Mutating a nanobody against UPF0250 protein HMPREF9465_00657

The target is UPF0250 protein HMPREF9465_00657 from Betaproteobacteria: MNDNSKPQPDDLTPVMVFPMLNFPIKIMGLNQPEFPVAISELASGHFADFDKGTMTTALSKTGKYLALSIMVNAQSQEQLDNFYRALTAHPMVKVAL

The starting nanobody, numbered sequentially along the chain: QVQLVESGGGLVQAGGSLRLSCAASERIDSFAAMGWFRQAPGKEREFVAAIYQEGGATDYADSVKGRFTISRDNNKNTISLQMNSLKPEDTAVYYCAAASRFPGLSDLDEYDHWGQGTQVTVSS

The predicted pose of the binder on its target:
Amino acid sequence: MNDNSKPQPDDLTPVMVFPMLNFPIKIMGLNQPEFPVAISELASGHFADFDKGTMTTALSKTGKYLALSIMVNAQSQEQLDNFYRALTAHPMVKVAL
Amino acid sequence: QVQLVESGGGLVQAGGSLRLSCAASERIDSFAAMGWFRQAPGKEREFVAAIYQEGGATDYADSVKGRFTISRDNNKNTISLQMNSLKPEDTAVYYCAAASRFPGLSDLDEYDHWGQGTQVTVSS
């Protein structure tokens, strides 16, 4: 019998489980008509099953800023990290949460 | 009615430190952002530092970067401003502010709740 069984994590470290379905992401930028379109296209490029219908929008108090909320199905940490990296590099994105 | 109450102001010599605190009458995780603004006599109110409640991203005025640190404590229901290496130019009334909707952090007009202010005086 082989003694090299894989150690189970028995500490308190959280384990991320994928796929993560309906993972919420919030993105904020200036209120301009190109912004929701650009983010929807970016999300479609990163998540093959992205549903544009999950996008909701909220204006800031003055209407100068727009907050976008989307839901994505993340298949891996790498996929999610790549999307956040693309968001933070995007010229229309001020914050990605 | 939301109330914000600042504390921790006072008189300090240049090069010194102060820590401001802001307590909220409602849970701070219900706001989109909170921050600090200041107003010196005869000047307009200006941005100092702010933090988004979700995600915790921060922004600072260039004049305070590296010297001031904003933080939040959801358990104590407060935000704080650690002010190090204080200069006479930092003398002002400091106001805590909160925004109910996601703002650009430095945009004063986006904040809909304000404290009464606490005086900070930095002597040379």

All structures and binding changes here are computed predictions, not measurements.

1. With G55D, G104A, D107I and Y111D, the binder is expected to bind far less tightly, and the start remains the working design. Binder D107 forms a salt bridge with target K64 and a hydrogen bond to target Y65, and an isoleucine side chain can make neither. That is a plausible cost, but the variant has no reliable pose to check.

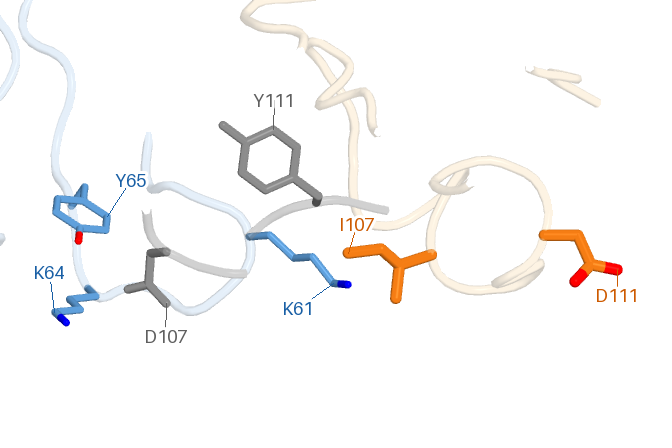
D107I and Y111D on the earlier pose near target K61, K64 and Y65, with old side chains gray, new ones orange and target residues blue. Only one of the repeated predictions is pictured each time, with dashes for its possible hydrogen bonds; the text follows the consensus of the predictions, so the two can differ.

2. Following E54S, G55T, F102Y and D109L, predicted binding is sharply reduced, so the set is dropped. Serine cannot keep binder E54's salt bridge to target K26. Binder F102 sits against target K26, M28, A67 and L97, a largely greasy patch that may not suit a hydroxyl. The new pose is too uncertain to tell.

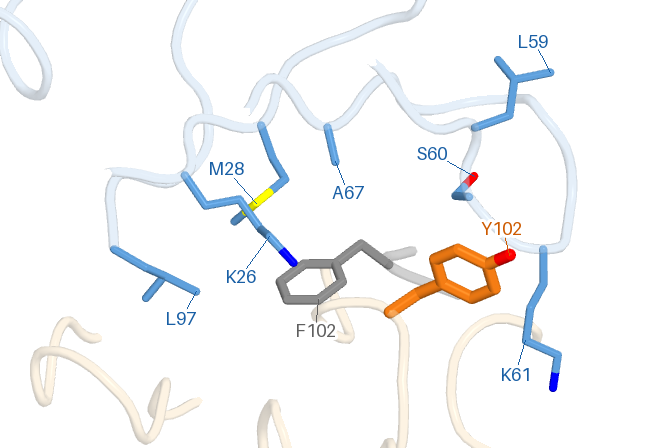
F102Y with target K26, M28, A67 and L97.

3. The G104P and D107E variant is a stronger predicted binder and becomes the working design. In the binder's CDR3, G104 only grazes target M28 and Y65, whereas proline rests against both and may stiffen the loop. E107 keeps the hydrogen bond to target Y65 but lacks the K64 salt bridge. The added packing may explain the gain, though neither mutation is tested alone.

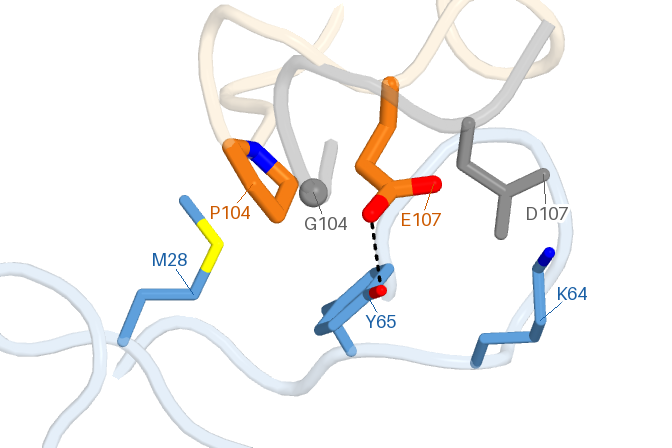
D107E and G104P with target M28, K64 and Y65.

4. Binding under E54I, G55R and A57R is predicted to improve, and all three CDR2 mutations are kept. Binder E54 by now only brushes target L97, while isoleucine packs against both K26 and L97. R55 hydrogen-bonds to the target backbone at P24 and L97, and R57 bonds to the A96 backbone while lying against L97. Arginine's reach and hydrogen-bond donors plausibly suit these exposed strands.

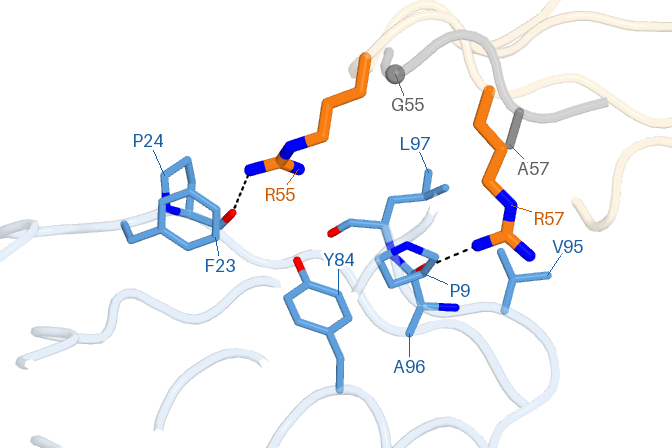
G55R and A57R with target P24, Y84, A96 and L97.

5. P103S, E107K, D109E and E110Y are predicted to weaken binding greatly and are discarded. Binder E110 hydrogen-bonds to target S60, T62 and the backbone of that loop, a network tyrosine is unlikely to reproduce. K107 would also put positive charge near target K64. Without a dependable pose, both explanations are inferences.

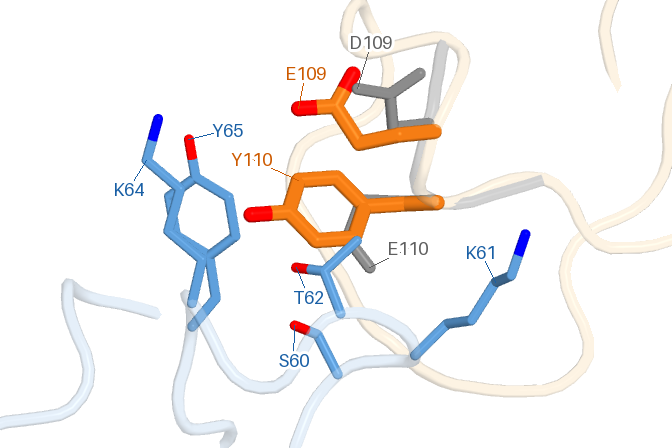
E110Y and D109E on the earlier pose near target S60, K61, T62, K64 and Y65.

6. For S100R, R101P, P104N and L108R, computed affinity is higher, making this the working design. Binder P101 contacts target K61 as well as S60, which R101 already touched. N104 lies against target M28 and Y65 and adds a hydrogen bond to Y65 that proline cannot donate. Binder E107 also gains a salt bridge to target K64. Positions 100 and 108 make no lasting contact before or after, and the credit belongs to the set.

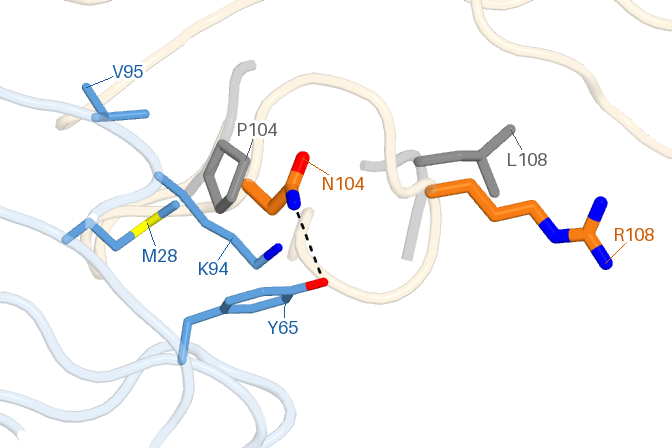
P104N and L108R with target M28, Y65, K94 and V95.

7. With I54L and P103G, the binder is expected to bind much less tightly, so neither stays. Binder L54 touches target K26 and L97 just as isoleucine does, and position 103 remains marginal. The contacts don't explain so large a drop. Replacing proline with glycine may loosen CDR3 right beside F102.

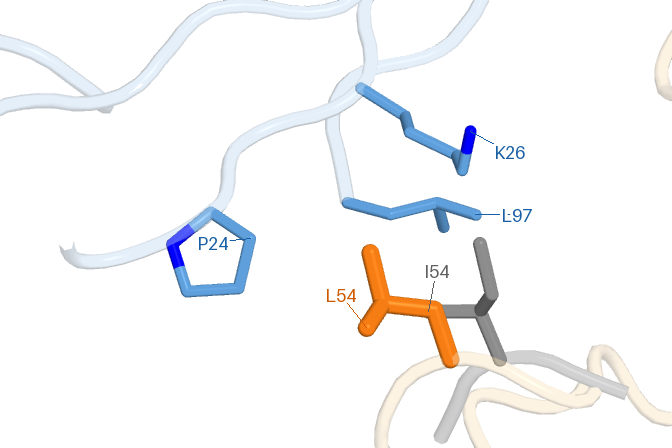
I54L with target P24, K26 and L97.

8. Following R57F, E107F, D109E and E110Y, predicted binding falls steeply, and the working design stands. No trustworthy pose emerges. Aromatics replace the binder side chains that hydrogen-bond to the target's A96 backbone, Y65 and S60–T62 loop, and the K64 salt bridge becomes impossible. Bulk is probably a poor substitute for those polar groups.

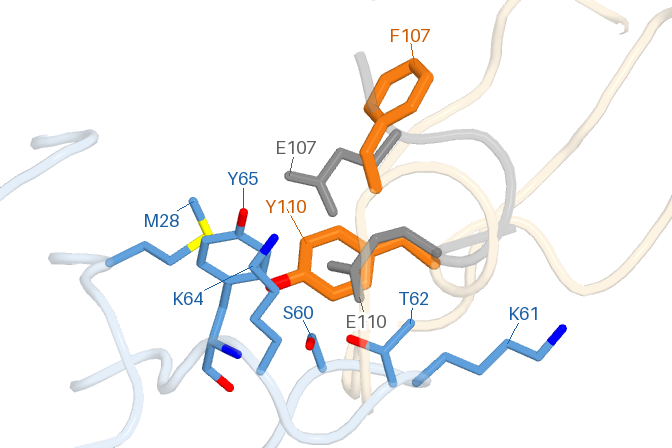
E110Y and E107F on the earlier pose near target S60, T62, K64 and Y65.

9. The R57W and E107M variant is a far weaker predicted binder and is set aside. Binder W57 contacts target P7 and L97 but lacks arginine's bond to the A96 backbone. M107 gives up the salt bridge to target K64 and the hydrogen bond to Y65, which it now only skims. The pose shifts too, suggesting that these polar contacts help position the binder.

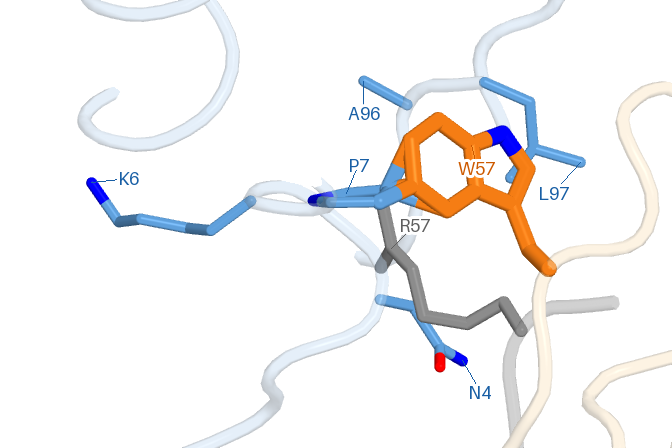
R57W with target P7, A96 and L97.

10. Binding under I54S, R55Q, F102V and N104P is predicted to be badly impaired, so none is kept. Binder S54 loses target K26 and hardly reaches L97. Q55 lacks the hydrogen bond that R55 now makes to target Y84, and P104 lacks asparagine's bond to Y65. V102 has the same neighbors as phenylalanine but probably fills the space less well.

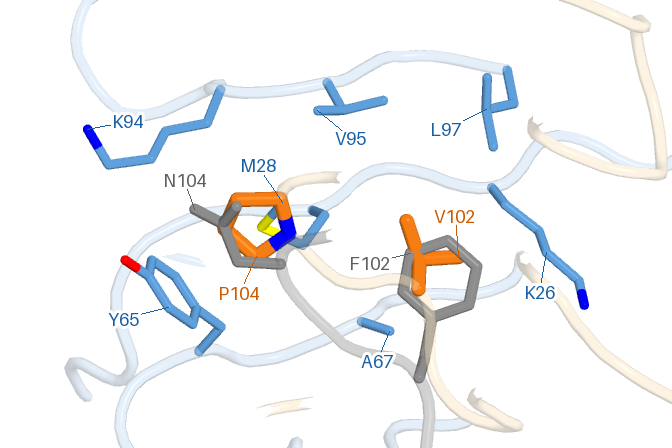
F102V and N104P with target K26, M28, Y65, A67 and L97.

11. Q53W, R57A, N104G and E107D are predicted to weaken binding severely and are dropped. Binder position 53 stays off the target, A57 loses the bond to the target's A96 backbone, and G104 retains only glancing contacts. The shorter D107 still pairs with target K64 but misses Y65. Losing the hold on Y65 from both 104 and 107 is a likely contributor.

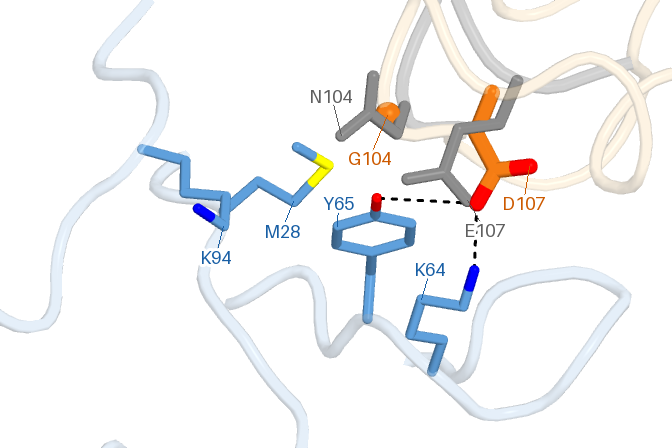
E107D and N104G with target M28, K64 and Y65.

12. For Y52W, R57P, P103A and E107D, computed affinity is much lower, and the working design is unchanged. Binder W52 trades target V95 for M28, P57 loses the A96 bond, and D107 again misses target Y65. A103 gains contact with target M28 and Y65, but the pose moves and binder F102 comes away from M28. The larger ring at 52 may crowd that patch.

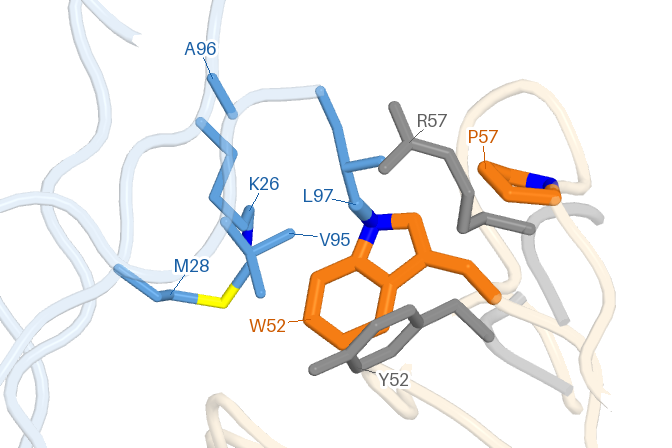
Y52W and R57P with target M28, V95, A96 and L97.

13. With P101D, E107W and Y111E, the binder is expected to bind far less tightly, and the set is discarded. Acids near target K61 might look attractive, but binder P101 contributes packing there and Y111 bonds through its backbone. Tryptophan also removes the charge that pairs with target K64. No credible pose is available to separate these effects.

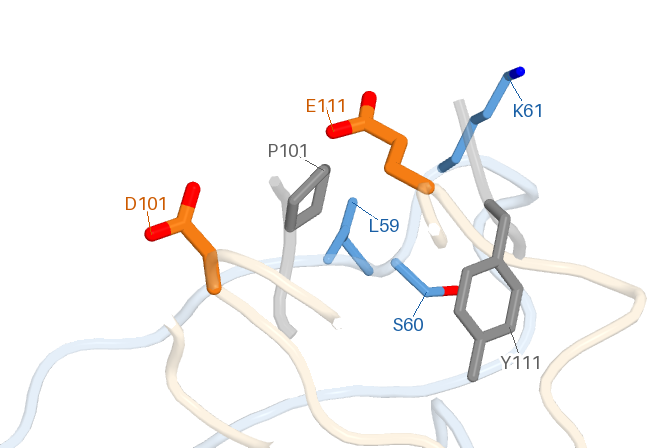
P101D and Y111E with target L59, S60 and K61.

14. Following Q53E, R57A and N104R, predicted binding is essentially unaltered, so the working design stays. Binder E53 makes no stable contact, and A57 touches target L97 without the A96 bond, so that bond appears dispensable here. R104 loses the hydrogen bond to target Y65 but packs against M28, Y65 and K94. That extra packing may offset the lost bonds and the like charge on K94.

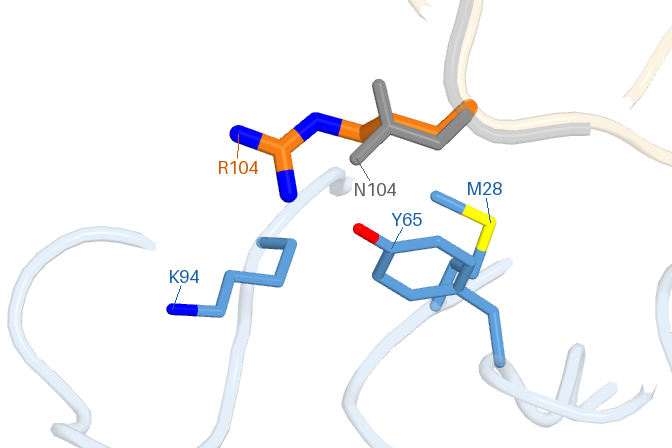
N104R with target M28, Y65 and K94.

15. The Y52T, I54P and D109I variant is a much weaker predicted binder and is not kept. Binder Y52 and I54 together cover target V95, L97 and K26, whereas D109 is peripheral. Threonine offers less surface and proline may distort CDR2, though the pose is too uncertain to confirm either.

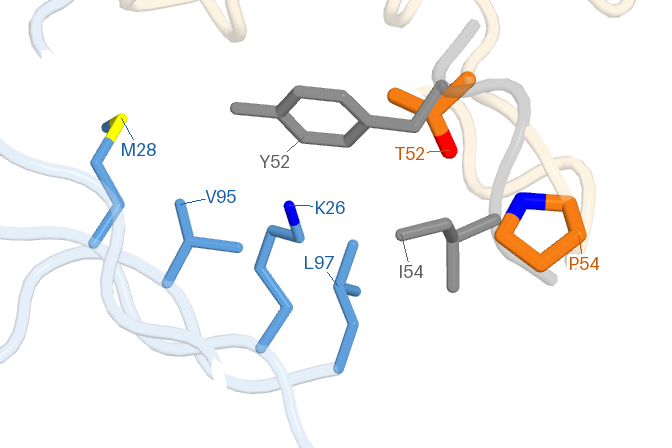
I54P and Y52T on the earlier pose near target K26, V95 and L97.

16. Binding under Y52L and F102L is predicted to be impaired, and both are dropped. Binder L52 keeps target L97 but loses V95, while L102 keeps all of phenylalanine's partners. Hydrophobicity alone seems insufficient, and at least one of these positions probably benefits from a broad aromatic ring.

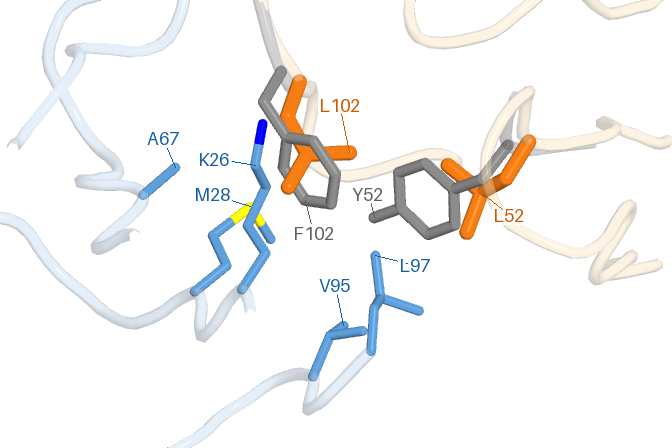
F102L and Y52L with target K26, M28, A67, V95 and L97.

The best design combines rounds 3, 4 and 6, carrying E54I, G55R, A57R, S100R, R101P, G104N, D107E and L108R. It has a confidently modelled interface and is predicted to bind far better than the start: QVQLVESGGGLVQAGGSLRLSCAASERIDSFAAMGWFRQAPGKEREFVAAIYQIRGRTDYADSVKGRFTISRDNNKNTISLQMNSLKPEDTAVYYCAAARPFPNLSERDEYDHWGQGTQVTVSS

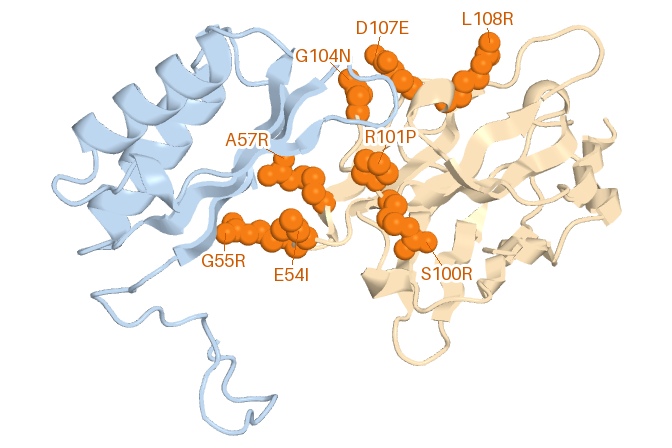
The final complex, with the target pale blue, the binder pale orange and side chains that differ from the start as orange spheres.

The predictions favor hydrophobic cover on the target's strands. That means binder F102 against target K26, M28, A67 and L97, binder Y52 on target V95 and L97, and binder I54 on target K26 and L97. Beside these, binder R55 supplies a long hydrogen-bond donor for target Y84. Binder R57 reaches the target's A96 backbone, although alanine is tolerated there in one combination.

Around the target's S60–Y65 stretch, the predictions favor acids: binder E107 for target K64 and Y65, and binder E110 for target S60 and T62. Binder P101, D112 and the Y111 backbone hold target K61. Binder position 104 wants a side chain that reaches target M28 and Y65, such as asparagine or arginine.

The predictions argue against hydrophobic or positive residues at binder 107, tyrosine at 110, and replacing Y52, I54, F102 or P103. Every round changes several residues at once, so these preferences are inferred from combinations.